# A minibinder against bacterial DNA protection during starvation protein

The binder covers a largely helical surface of bacterial DNA protection during starvation protein, where acidic side chains lie beside a patch of methionine and aromatic rings. Every structure and binding verdict here comes from computation, with no experiment behind it.

Target sequence: MSNFTAPGLSEGNAKQVIDILQERLTAYNDLHLILKHAHWNVVGPTFIGVHEMIDPEVDAIRANADDVAERIAALGGEPIGTPDSHAPGREPLQYPVNKGTVTQHLLALNEVYDKVITDSREADSALAELDPVTEDMFIGQIRAMEQFQWFIRAHLENGEGNLPDGE

Starting binder: QSVEGMSLHEKKVYAAYALMKSLLASENVNLTPEEMESYKAQSEQAKADGDLERLMELYREAAAR

Each step swaps binder residues in the parent, the best design so far.

## The aromatic patch

Step 1 puts arginine in place of Lys12 and tyrosine in place of Leu19, both in helix 1, and ranks far worse. In the parent, Lys12 hydrogen-bonds to target Gln147, while Leu19 rests against target Met53, Phe151 and His155. The variant cannot be placed reliably. Tyrosine may crowd that site, though either swap could be responsible.

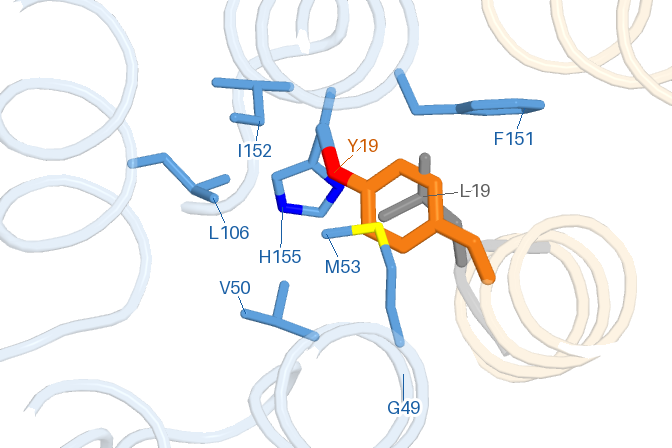
Tyrosine (orange) in place of Leu19 (gray), with target Met53, Phe151 and His155 in blue. Throughout, dashed lines are the polar contacts of just the one model drawn; some don't hold up in repeat predictions, and the text doesn't count them.

Step 2, isoleucine in place of Val3 and phenylalanine in place of Tyr59, is predicted to weaken binding greatly. Val3, in a loop, has no lasting contact; Tyr59, in helix 3, touches target Ala154 and hydrogen-bonds to target His155. Phenylalanine lacks the hydroxyl, but without a dependable pose the cause stays open.

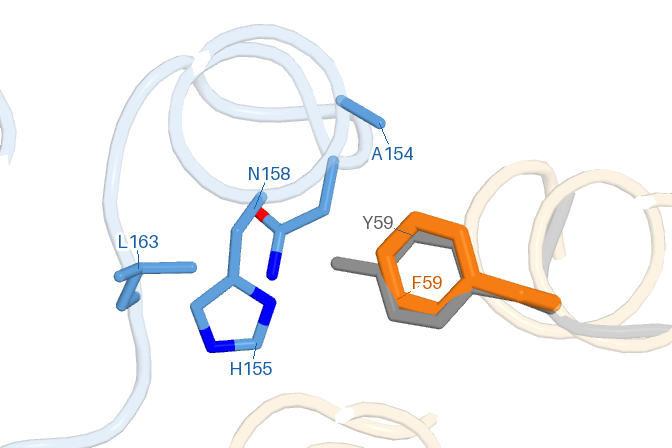
Phenylalanine in place of Tyr59, overlaid on the parent's pose near target Ala154 and His155.

With lysine in place of Arg54 and arginine in place of Met56, step 3 ranks far worse. Of these helix 3 residues, only Met56 steadily touches the target, at Trp150 and Phe151. Putting a charge against those rings plausibly explains why the variant finds no clear position.

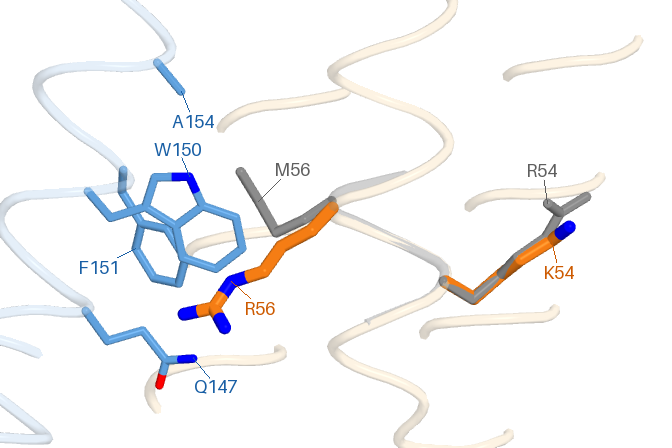
Arginine in place of Met56 and lysine in place of Arg54, on the parent's pose with target Trp150 and Phe151.

Step 4 pairs isoleucine in place of Met56 with phenylalanine in place of Tyr59. Predicted binding weakens sharply, and docking becomes uncertain. Branched isoleucine may follow target Trp150 and Phe151 less well than flexible methionine, but its effect cannot be separated from the phenylalanine's.

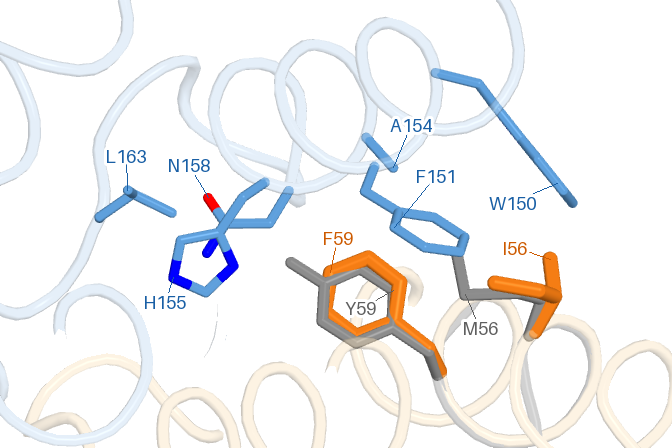
Isoleucine in place of Met56 and phenylalanine in place of Tyr59, on the parent's pose near target Trp150 and His155.

Arginine in place of Lys12 and alanine in place of Leu52 make step 5 rank worse. Leu52 reaches target Phe151 from helix 3, and alanine is probably too short to do so. Arginine may also disturb the bond to target Gln147, though no trustworthy pose confirms either idea.

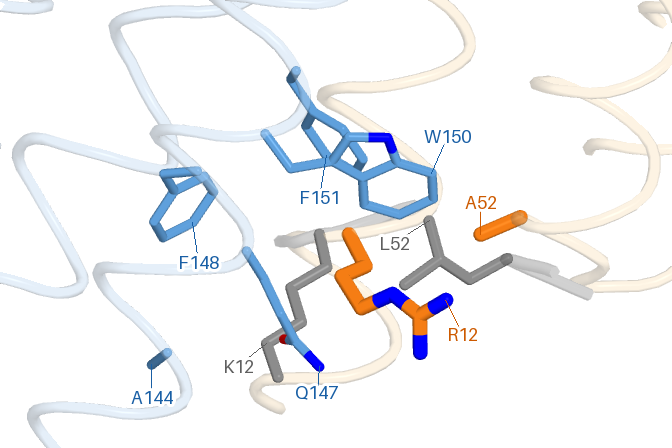
Arginine in place of Lys12 and alanine in place of Leu52, near target Gln147 and Phe151.

## Helix 1 and the interface rim

Step 6 introduces isoleucine in place of Leu8 and valine in place of Ala15, ranking far worse. Leu8 meets target Ala144, and Ala15 sits against target Met53 and Phe151. The new contacts are unresolved. Both replacements branch near the backbone, which may suit neither the helix nor its close packing.

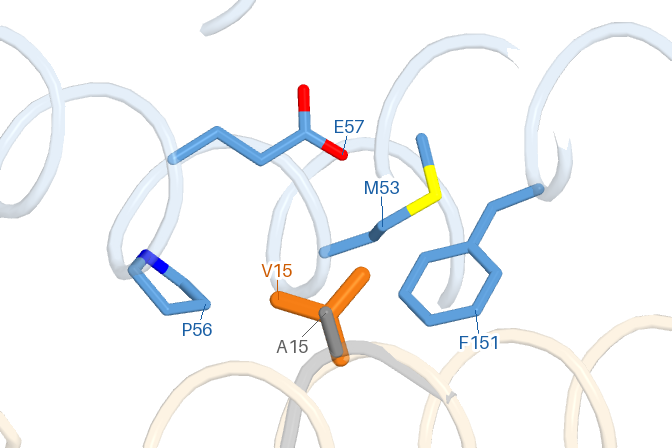
Valine in place of Ala15, overlaid on the parent's pose beside target Met53 and Phe151.

In step 7, tyrosine in place of Ala16 and leucine in place of Ser26 are predicted to weaken binding severely. Ala16 lies against target Phe151, while loop residue Ser26 only grazes target Thr46. No convincing complex emerges, perhaps because a ring cannot fit where a methyl group does.

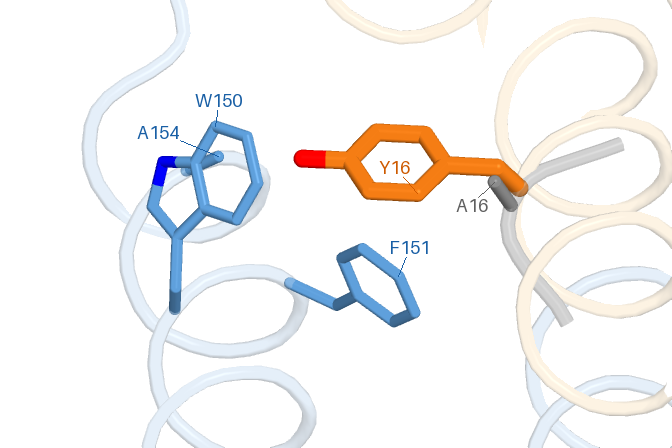
Tyrosine in place of Ala16, on the parent's pose near target Trp150 and Phe151.

Step 8 has phenylalanine in place of Tyr14 and tyrosine in place of Ala15. It ranks far worse, and its placement is unreliable. Tyr14 covers target Glu52 and Pro56, and phenylalanine preserves its ring, so the likelier problem is added bulk at position 15, against target Met53 and Phe151.

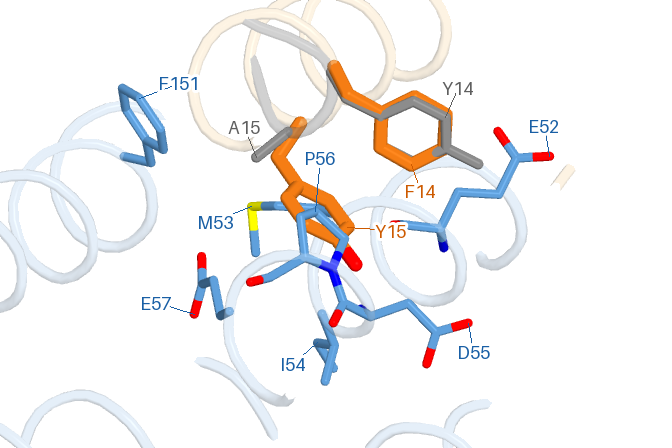
Phenylalanine in place of Tyr14 and tyrosine in place of Ala15, on the parent's pose with target Glu52, Met53 and Phe151.

Valine in place of Ser22 and histidine in place of Leu23 leave step 9 ranking far worse. Ser22 hydrogen-bonds to the target's Thr46 backbone and nestles against its Gly49; Leu23 just brushes target His155. Valine is bulkier than serine and has no hydroxyl, which may contribute to the loss of a defined pose.

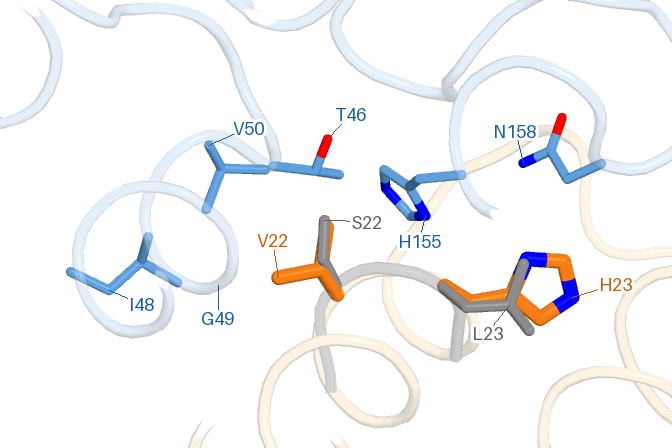
Valine in place of Ser22 and histidine in place of Leu23, on the parent's pose near target Thr46, Gly49 and His155.

Step 10, lysine in place of Asn28 and methionine in place of Arg60, is predicted to weaken binding greatly. Neither Asn28, in a loop, nor Arg60, in helix 3, consistently touches the target in the parent. The contacts do not explain why docking turns uncertain.

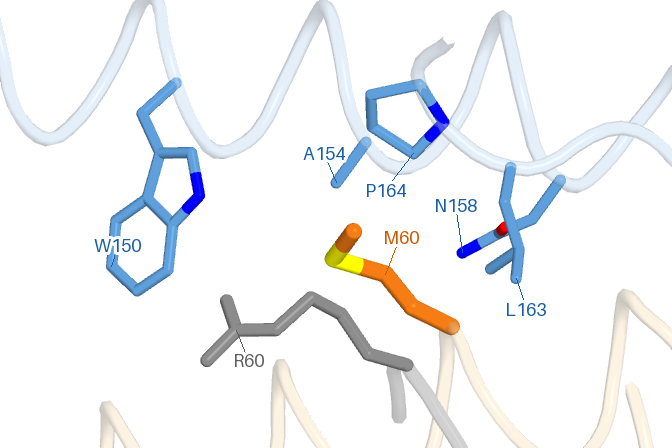
Methionine in place of Arg60, with target Trp150, Ala154 and Asn158.

Step 11 combines leucine in place of Lys11 with valine in place of Ala15 and ranks far worse. Lys11 lies along target Pro56 and Asp59, so leucine removes a positive charge beside an acid. That loss, or crowding by valine, could account for the unsettled pose.

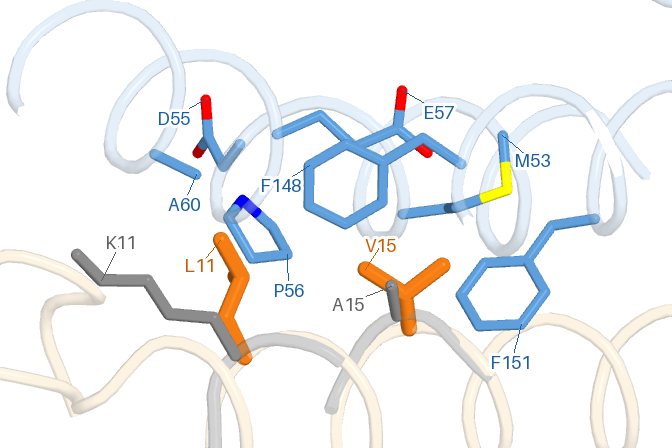
Leucine in place of Lys11 and valine in place of Ala15, on the parent's pose with target Met53, Pro56 and Phe151.

For step 12, tryptophan in place of Lys11 joins methionine in place of Arg60. Predicted binding falls steeply, leaving no dependable contacts. A bulky, neutral ring may suit target Pro56 and Asp59 less well than lysine, but the methionine, shared with step 10, is also suspect. The starting design remains the parent.

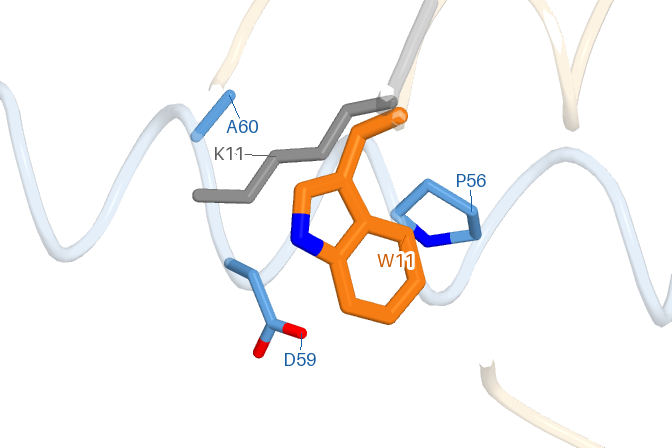
Tryptophan in place of Lys11, beside target Pro56, Asp59 and Ala60.

## The N-terminal loop and the central contacts

Step 13 puts isoleucine in place of Val3 and phenylalanine in place of Lys12, and ranks far better. Ile3 now lies against target Asp55, Pro56 and Asp59. Phe12 gives up lysine's hydrogen bond but spreads across target Ala144, Gln147, Phe148 and Phe151, suggesting that this largely nonpolar site prefers a ring. The binder shifts, and its Ser22 gains hydrogen bonds to the backbone of target Gly49 and Val50. Ile3 also appears in the much poorer step 2, and neither swap is tested alone. Both carry forward into the new parent.

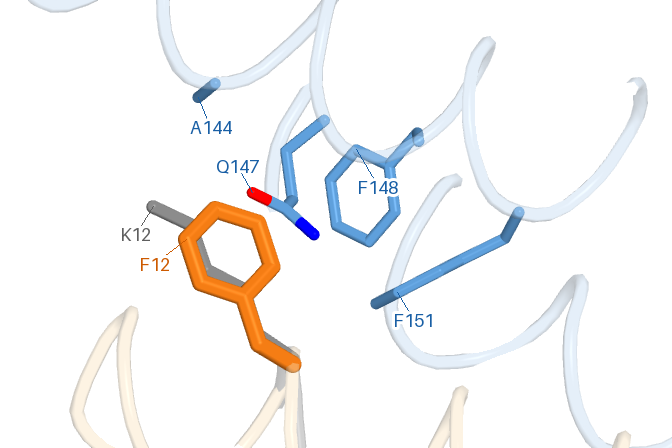
Phenylalanine in place of Lys12, among target Ala144, Gln147, Phe148 and Phe151.

Arginine in place of Phe12 and phenylalanine in place of Leu19, in step 14, are predicted to weaken binding drastically. The variant has no credible pose and is dropped. Arginine presumably forfeits the aromatic packing, while a ring at position 19 may fit poorly among target Met53, Phe151 and His155.

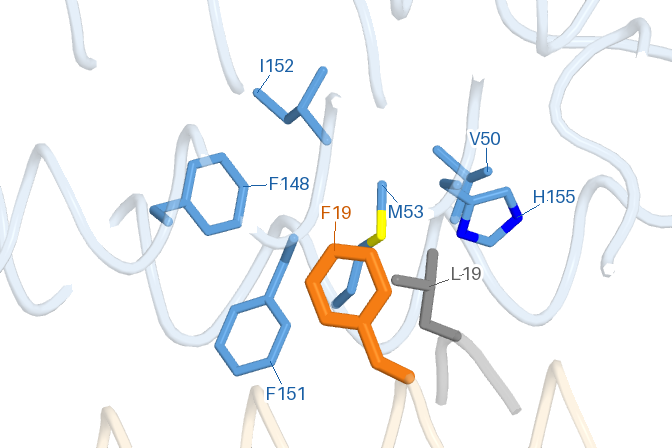
Phenylalanine in place of Leu19, near target Met53, Phe151 and His155.

## Helix ends and the face around target Gly49

Step 15, with methionine in place of Ala25 and glutamine in place of Tyr59, is predicted to strengthen binding and becomes the parent. Ala25, in helix 1, grazes target Thr46; methionine also skims target Pro45 and Ile48. Gln59 loses tyrosine's hydrogen bond to target His155 and only brushes target Ala154 and Asn158, so that bond appears dispensable here.

Elsewhere, Leu19 gains packing with target Val50, and Ser22 with target Thr46. Ala16 leaves target Phe151, and Ser22 loses its bond to target Val50. These mixed changes offer no clear explanation for the gain.

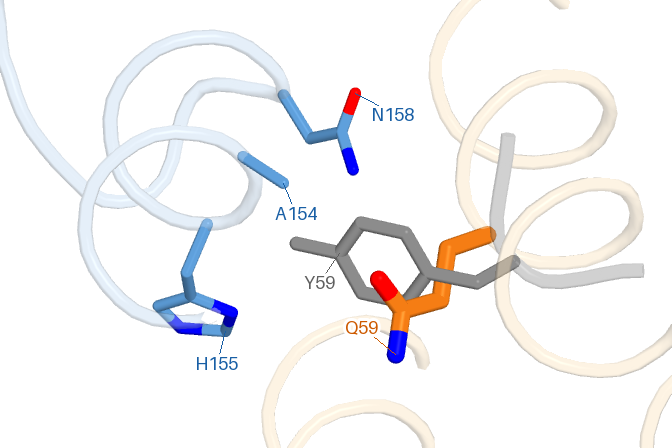
Glutamine in place of Tyr59, beside target Ala154, His155 and Asn158.

Step 16 brings glutamate in place of Ala18 and glutamine in place of Leu23; it ranks far worse and is not kept. In the parent, Ala18 tucks against target Gly49, Glu52 and Met53, and Leu23 leans on target Asn158. The new pose is doubtful, possibly because glutamate adds both bulk and a repelling charge beside target Glu52.

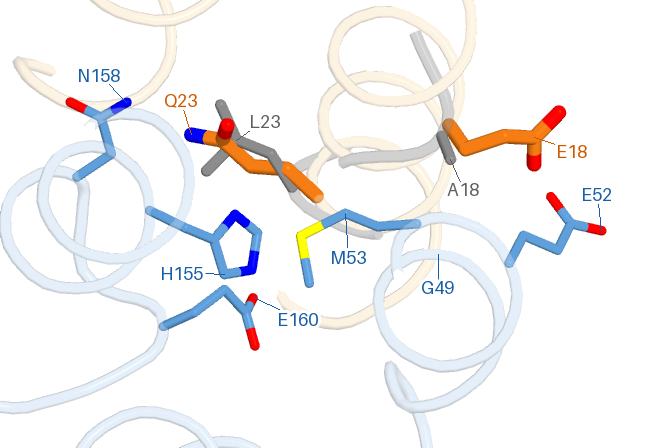
Glutamate in place of Ala18 and glutamine in place of Leu23, on the parent's pose near target Glu52, Met53 and Asn158.

## The whole interface

The best design comes from step 15 and carries Ile3, Phe12, Met25 and Gln59. It ranks far better than the start, with a confidently predicted interface.

Final binder: QSIEGMSLHEKFVYAAYALMKSLLMSENVNLTPEEMESYKAQSEQAKADGDLERLMELQREAAAR

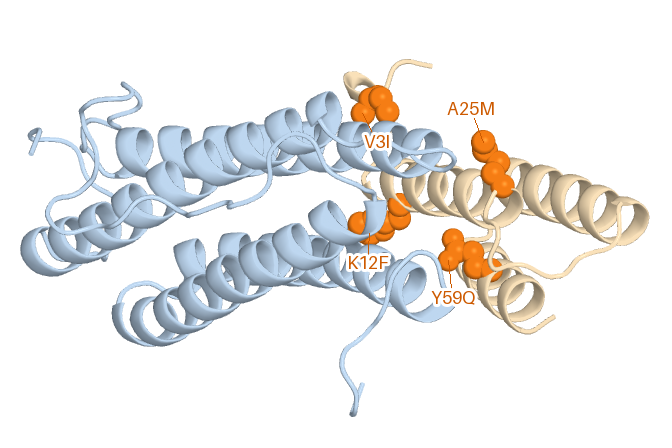
The final complex, with the target pale blue, the binder pale orange and side chains changed from the start as orange spheres.

The predictions favor nonpolar cover for target Phe151: an aromatic ring at binder position 12, leucines at 19 and 52, and methionine at 56. Small alanines at 15 and 18 appear to let helix 1 lie close to target Met53, while binder Ile3 and Tyr14 cover target Pro56.

Around that core, they favor positive charges at 11 and 21, where lysines form salt bridges with target Asp59 and Glu52 respectively. Small or polar residues suit the exposed backbone: Ser22 hydrogen-bonds to target Thr46 and Gly49, and Asn28 to target Gly159.

Designs rank worse when they enlarge Ala15, Ala16 or Ala18, put a ring at 19 or arginine at 12 or 56, or give up Lys11 or Ser22. Because all swaps come in pairs, each of these cautions remains an inference.